Mutating a minibinder against Holliday junction resolvase

The target was Holliday junction resolvase: MKENEMYKYVKELLEGIGYDVYAEVEVNSWGGSGRADVIGYNKPAVSIVEMKTSLSMDLIEQAYKWKSFGHYIYIAIPRRKKAIPTFVWNLLSSMGIGIIEVSDRGWRKADIVLKAKFNRPYKNTKWDEVLKPEHQTWLEGGSSGGGYVTNYKLTIDRVKRYLKSKGGWVSMNELLDHCETHYSNPKNSLAKALREFESNWCETKVINRRVHFKHKEGK

The starting minibinder was: DDDRSFRDVAAEFGGYLEADLEGNGVYLEAIAMDEGDEIAVNLILDDEDGDPQILATLRLPADATVADVRARIAARMGRLVDADPDDVEIERRQ

Structure prediction before any mutation:
């Protein structure tokens, strides 16, 4: 299983918890790698996941470094035929680092087999500035994995069709009642996407203190 | 205690709190961030038997009191349990 295939399932897991998910995020350059593989964000909560195709001390060291930045830290590896060695399990558990196992078979594609414990980060990272919309979309376009862009496109196509058919202002609640989305917390994520990335065809307006959306005429 | 500024309480606790709804047997992990004119509070249910679940991020006015926060938590929890603001205790996380 390749890392980009793992990303799809890790993202679905984090979205199911309630995070907006970002990939390949540069966080404060310092000697060595300052790029996190996966970040789940629901302000102010931050989960950070390091992914590798095999279990290694290098993976564990990378995850350990993220304890300075995030509230919940995980490693993600493919489901193994052999059990994770007891020493490695105990080491991660003692550090409060969780384990996600990823498989393209079975009921759950990504499964938390060891929960991360809450961690107090030492750094005051400005996540609203670090996490950019490009980290939600371009990985799929740039890494041949494709799954995130496909799911985004499907969500947007469903919403566009619905808004086009209605012809008028539609509330977020009505959209969510009629449109399946790939977001686990769609009120914020879909609203941001429509306002910021789909403004060429989608109008946004607050009516009676609730956000509404409309398909622009001629688009 | 209820009349205290939540901003001051959150700052004292370093932004890491716990909401205890003892009458309902529910414990929430809370992470607060002061944004100047608002305070953002993320509420996470992390029981032993399931994945963590982010229930909400509350947006509180900067002058909110502890009583205001207890009421907002109880109102949000009303989708899950019959919560009373008086049953919500806000505590420092260890």
């Amino acid at each position: 299983m390749k890392e980009n295939e793992m990303y799809k399932y890790v993202k679905e897991l984090l979205e199911g918890i309630g995070y907006d998910v970002y990939a390949e995020v540069e966080v404060n350059s310092w000697g060595g790698s300052g790029r996190a593989d996966v970040i789940g964000y629901n302000k102010p909560a931050v989960s950070i996941v390091e992914m590798k195709t095999s279990l290694s001390m290098d993976l564990i060291e990378q995850a350990y470094k993220w304890k300075s930045f995030g509230h919940y830290i995980y490693i993600a590896i493919p489901r193994r035929k052999k059990a994770i060695p007891t020493f490695v399990w105990n080491l991660l558990s003692s550090m409060g680092i969780g384990i996600i196992e990823v498989s393209d078979r079975g009921w759950r594609k990504a499964d938390i087999v060891l929960k991360a414990k809450f961690n107090r980060p030492y750094k005051n990272t400005k996540w609203d500035e670090v996490l950019k919309p490009e980290h939600q979309t371009w990985l799929e376009g740039g890494s041949s994995g494709g799954g995130y862009v496909t799911n985004y496109k499907l969500t947007i196509d469903r919403v566009k069709r619905y808004l086009k058919s209605k012809g008028g202002w539609v509330s977020m609640n009505e959209l969510l009642d009629h449109c399946e989305t790939h977001y686990s917390n769609p009120k914020n994520s879909l609203a941001k996407a429509l306002r910021e990335f789909e403004s060429n065809w989608c109008e946004t307006k607050v009516i009676n203190r609730r956000v509404h959306f409309k398909h622009k005429e001629g688009k | 205690d209820d009349d205290r500024s939540f901003r001051d309480v959150a700052a004292e606790f370093g932004g890491y709190l716990e909401a205890d709804l003892e009458g309902n047997g529910v414990y929430l992990e809370a992470i607060a961030m002061d944004e100047g004119d608002e305070i953002a509070v993320n509420l996470i249910l992390d029981d032993e038997d399931g994945d963590p679940q982010i229930l909400a991020t509350l947006r509180l006015p900067a002058d909110a009191t502890v009583a205001d926060v207890r009421a907002r938590i109880a109102a949000r929890m009303g989708r899950l349990v019959d919560a009373d603001p008086d049953d919500v205790e806000i505590e420092r996380r260890q």

All structures and binding outcomes here were predicted by computer, not measured.

The first mutant, Y27F with M33F and N42L, was expected to enhance affinity over the start and became the reference. Binder M33 had rested on target K43 and P44, whereas F33 reached P44, H71 and F118, plausibly a good setting for an aromatic ring. Binder L42 gave up a hydrogen bond but stayed against target A45, and position 27 made no lasting contact. The binder also shifted, and no single mutation could be credited.

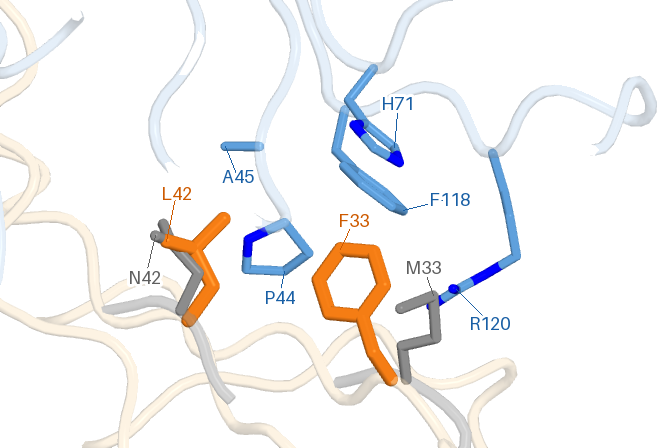
M33F and N42L, with old side chains in gray, new ones in orange and target P44, A45, H71, F118 and R120 in blue. Only one of the repeated predictions is pictured each time, with dashes for its possible hydrogen bonds; the discussion ignores those that don't recur across predictions.

E29R with D47S was expected to reduce affinity. Binder R29 lost the glutamate's hydrogen bond to target Y72, while S47 kept the backbone bond to target K115. The binder moved and lost backbone bonds to target R120, which may have contributed.

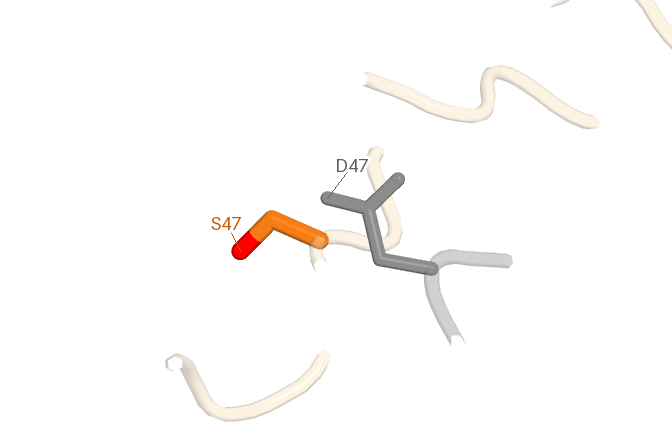
D47S, with the old binder overlaid on the new pose.

Combining E29R, I54V and L55M was expected to reduce affinity sharply. Binder I54 had nestled against target I17, Y19 and N42, a site valine might fill less well. The mutant could not be placed reliably, however, so no new contacts could explain the drop.

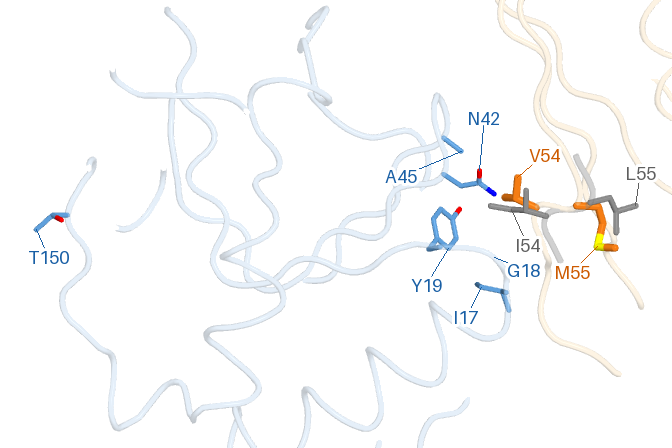
I54V and L55M with target I17, G18, Y19 and N42.

Reduced affinity was predicted for L42I, I54S and R76N together. Binder I42 added contact with target Y72 and F118, and position 76 stayed out of contact. The small, polar S54 only grazed target I17, losing both the isoleucine's packing and its backbone hydrogen bond, probably the main cost.

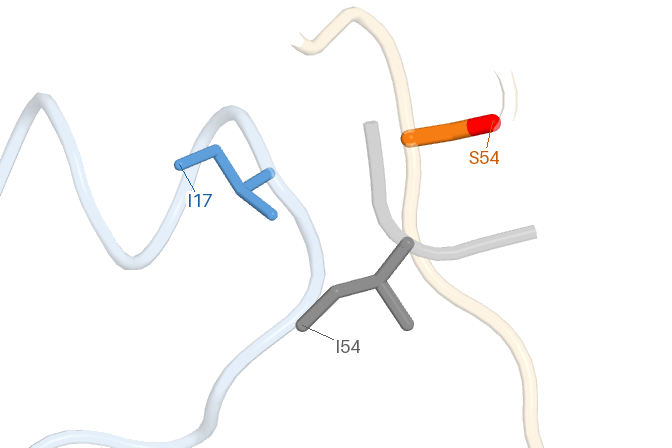
I54S beside target I17.

Q53R with R76M was expected to leave affinity about unchanged, so the reference stood. Binder Q53 had hydrogen-bonded to the backbone of target G16, whereas R53 just brushed target I17. Position 76 again made no lasting contact. The glutamine's bond therefore seemed dispensable.

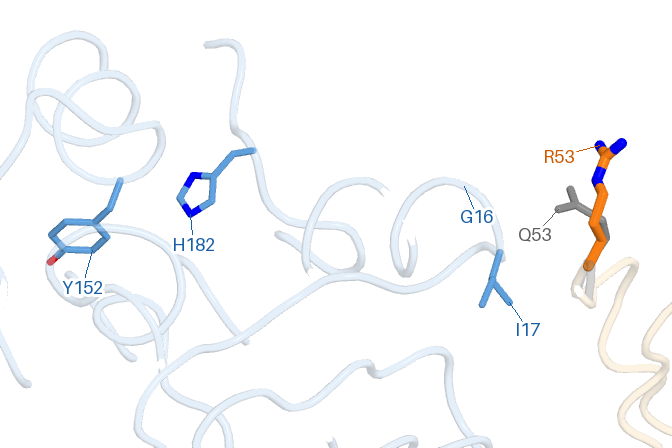
Q53R with target G16, I17, Y152 and H182.

The pair Y16F and R76V was expected to reduce affinity. The binder's ring at 16 lay against target F118 with or without its hydroxyl, and V76 stayed clear of the target. Binder T57 lost its hydrogen bond to the backbone of target K43, but the mutated sites themselves offered little explanation.

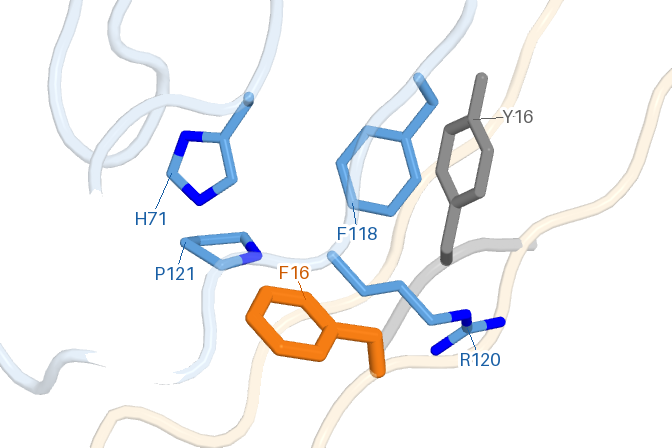
Y16F with target H71, F118, R120 and P121.

G23A with E35D was expected to enhance affinity, and this mutant became the reference. Binder A23 made no lasting contact, and D35 only skimmed target P44 and N124. Elsewhere, binder A40 and L42 settled onto target P44, and binder D34 replaced G14 and A32 in bonding through its backbone to target R120. The benefit may thus have been indirect, and it came despite binder E29 losing its bond to target Y72.

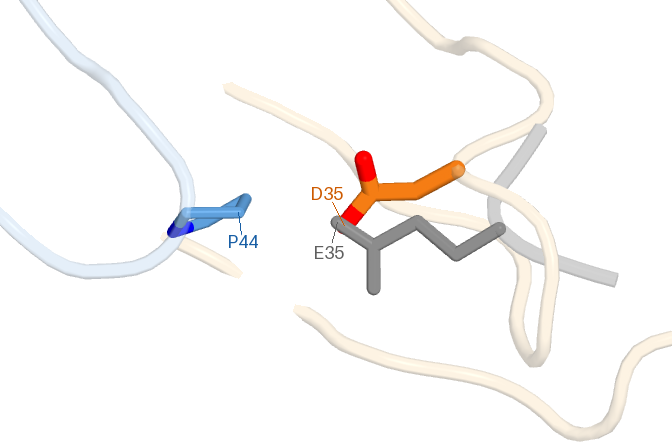
E35D beside target P44.

Against this reference, Q53R with I54M was expected to reduce affinity. Binder R53 bonded to the backbone of target G16, and M54 kept the isoleucine's contacts while adding target G18. The cost perhaps lay farther off, where the shifted binder lost D49's salt bridge to target R210 and L45's contact with target V206.

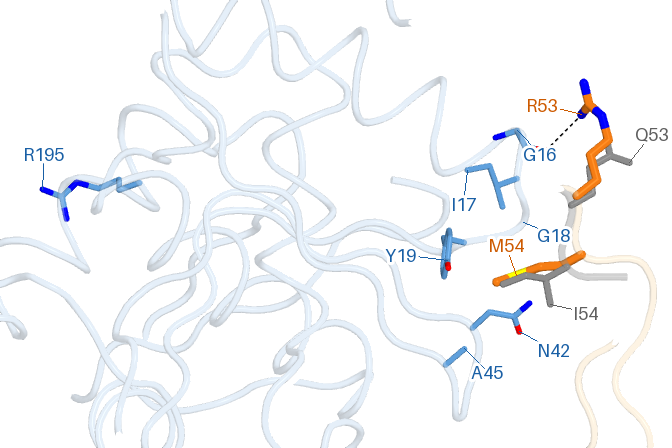
I54M and Q53R with target G16, I17, G18, Y19 and N42.

A large reduction in affinity was expected from D34W with T57Y. Binder D34 had held target R120 through a salt bridge and a backbone hydrogen bond, but the uncharged W34 hardly met it. Binder Y57 still lay on target K43 and P44, without threonine's hydrogen bond. Either polar loss could have mattered.

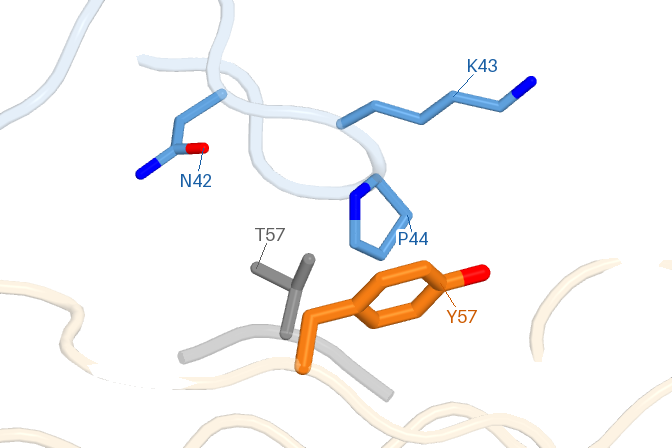
T57Y with target N42, K43 and P44.

Together, P52E, I54F and R72L were expected to reduce affinity greatly. Binder F54 kept the isoleucine's partners, and L72 stayed off the interface. Binder E52 leaned on target K115, while the bonds from binder D47 to K115 and from binder D51 to target N188 disappeared. Removing the rigid proline may have reshaped this loop.

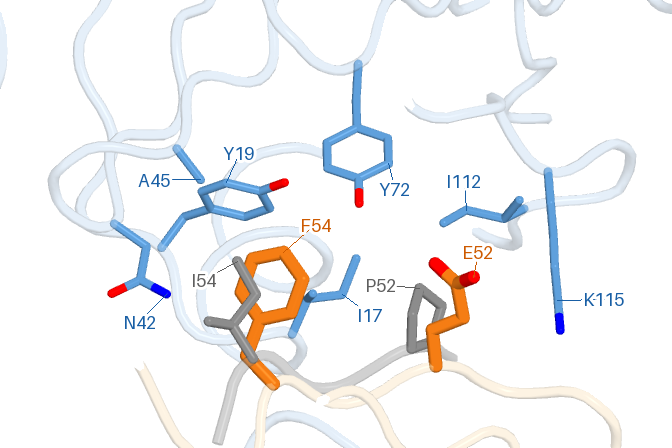
I54F and P52E with target I17, Y19, N42, I112 and K115.

For A40I with Q53E, the prediction was much reduced affinity. Binder I40 sat on target P44 as alanine had. Binder E53 stayed near target G16 and I17 but lost glutamine's light contacts with target N188, A191, R195 and V211. Binder L45, D49 and D51 also lost interactions, suggesting that added bulk or charge had displaced that stretch.

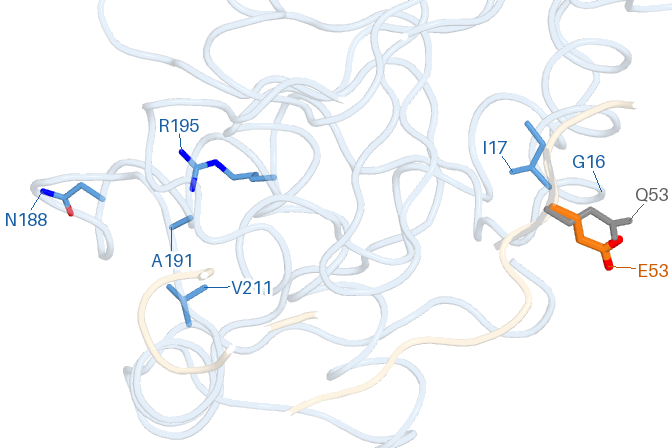
Q53E with target G16, I17, N188, A191, R195 and V211.

The mutant carrying G15A, I31L and D51I was expected to reduce affinity. Binder A15 gained a backbone bond to target R120, and L31 remained on target F118. Binder I51 lay against target L13, I17 and I112, but that hydrophobic contact apparently did not repay the loss of aspartate's salt bridge to target R108 and hydrogen bond to target N188.

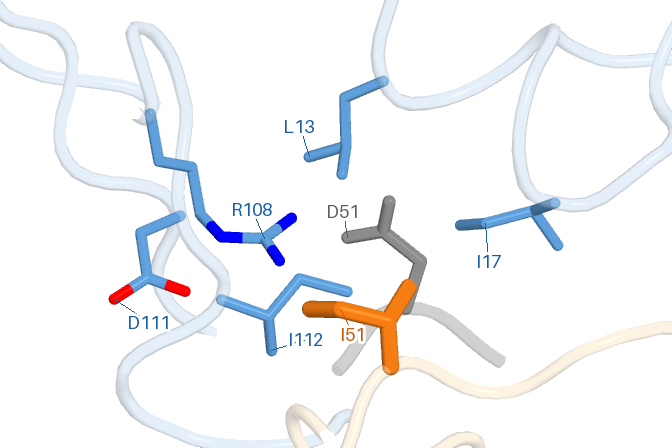
D51I with target L13, I17, R108, D111 and I112.

Affinity was expected to be strongly reduced by G14A, F27W and L42F. Binder position 14 still only grazed target R120, while W27 lost phenylalanine's contact with target R209. Binder F42 kept target A45 but exchanged P44 for Y72, and binder D49 lost its bridge to target R210. The larger side chains may have fitted poorly.

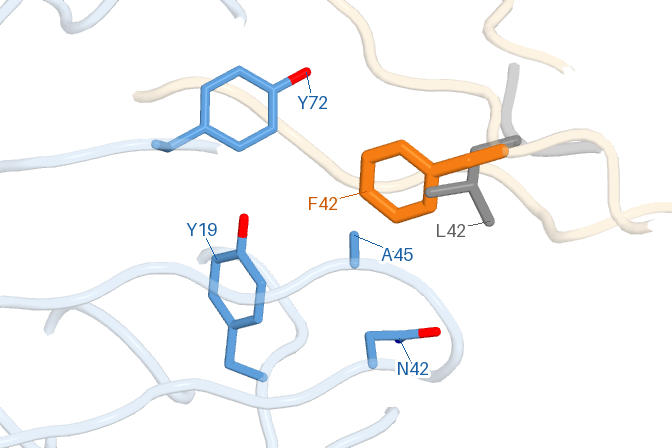
L42F with target Y19, N42, A45 and Y72.

F33H with D82L was expected to reduce affinity markedly. Binder H33 retained target P44 but lost H71 and F118, and the binder docked differently. Since binder D82 had given up only a faint contact with target K205, the smaller, more polar ring at 33 seemed the likelier cause.

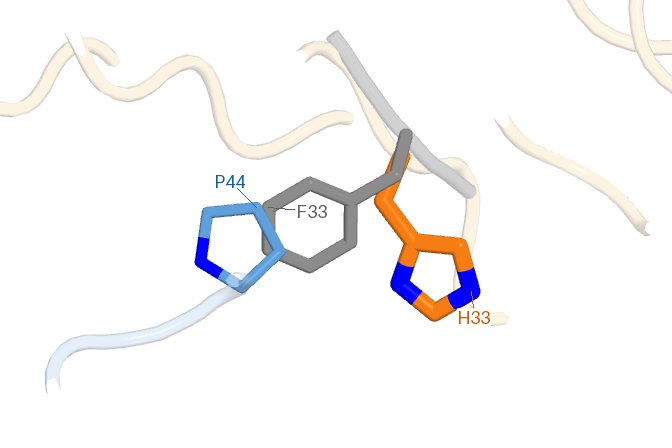
F33H beside target P44.

A steep reduction in affinity was predicted for G14D with D34G. Neither new binder residue held on to the target, so D34's salt bridge and backbone bond to target R120 were gone, and binder L45, D49 and D51 lost contacts too. Alongside the D34W mutant, this suggested that the aspartate mattered, though it was never changed alone.

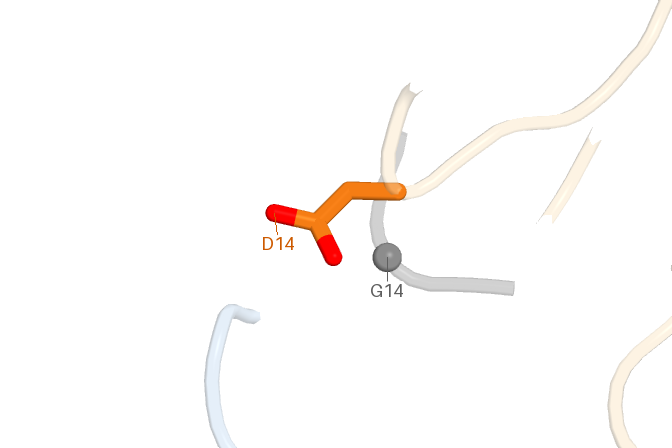
G14D, with the old binder overlaid on the new pose.

V26E, F27E and Q53L were jointly expected to reduce affinity. Binder V26 and F27 had rested on target V206 and R209 respectively, and neither glutamate found a stable partner. Binder L53 settled against target I17, apparently too little to offset the lost packing.

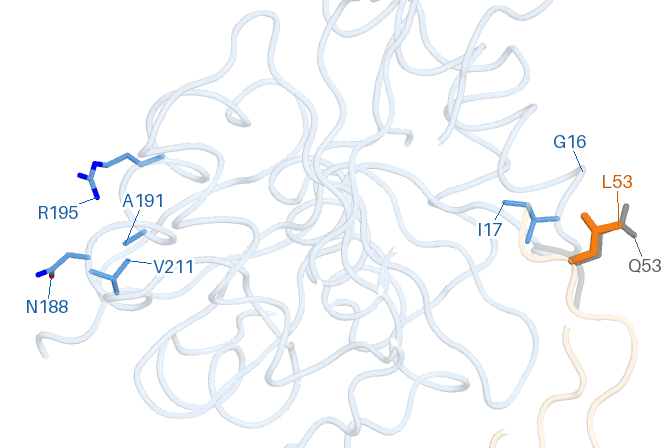
Q53L with target G16, I17, N188, A191, R195 and V211.

The combination of G14D, V26E and D35E was expected to reduce affinity. Binder D14 remained marginal to target R120, yet E26 kept target V206 and bonded to the backbone of target N208 and R209, and binder E35 lay on target P44. Losses elsewhere may have outweighed these gains: binder D34 and T57 lost hydrogen bonds to target R120 and K43, and binder L42 left P44.

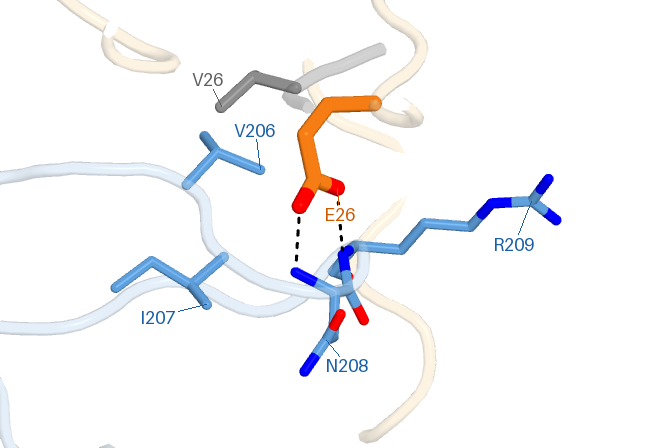
V26E with target V206, I207, N208 and R209.

The best design carried G23A, Y27F, M33F, E35D and N42L, which together were expected to enhance affinity greatly over the start: DDDRSFRDVAAEFGGYLEADLEANGVFLEAIAFDDGDEIAVLLILDDEDGDPQILATLRLPADATVADVRARIAARMGRLVDADPDDVEIERRQ

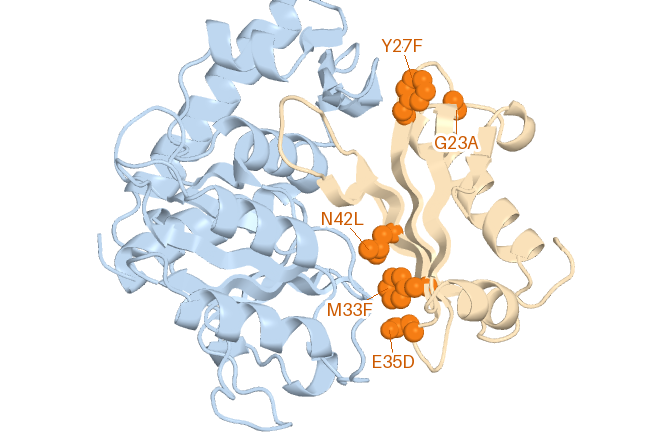
The final complex, with the target pale blue, the binder pale orange and side chains that differ from the start as orange spheres.

Overall, the predictions favored hydrophobic binder strands flanked by acidic residues, although the grouped mutations left each position's preference an inference. On the binder, Y16, I31 and F33 covered target F118, with F33 also reaching H71 and P44. Binder A40 and L42 suited the patch at target P44 and A45, I54 suited target I17 and Y19, and V26, F27 and L45 covered target V206 and R209. Binder T57 supplied a hydrogen bond to the backbone of target K43. Binder aspartates at 34, 46 and 51 paired with target R120, K115 and R108 respectively, and those at 47 and 49 with target R210.

The predictions disfavored binder mutants that removed the aspartate at 34 or 51, replaced P52 or I54, put polar side chains at 26, 27 or 33, or added bulk at 27, 40, 42 or 57. Extra contacts at a mutated site were often not enough when these existing interactions were lost.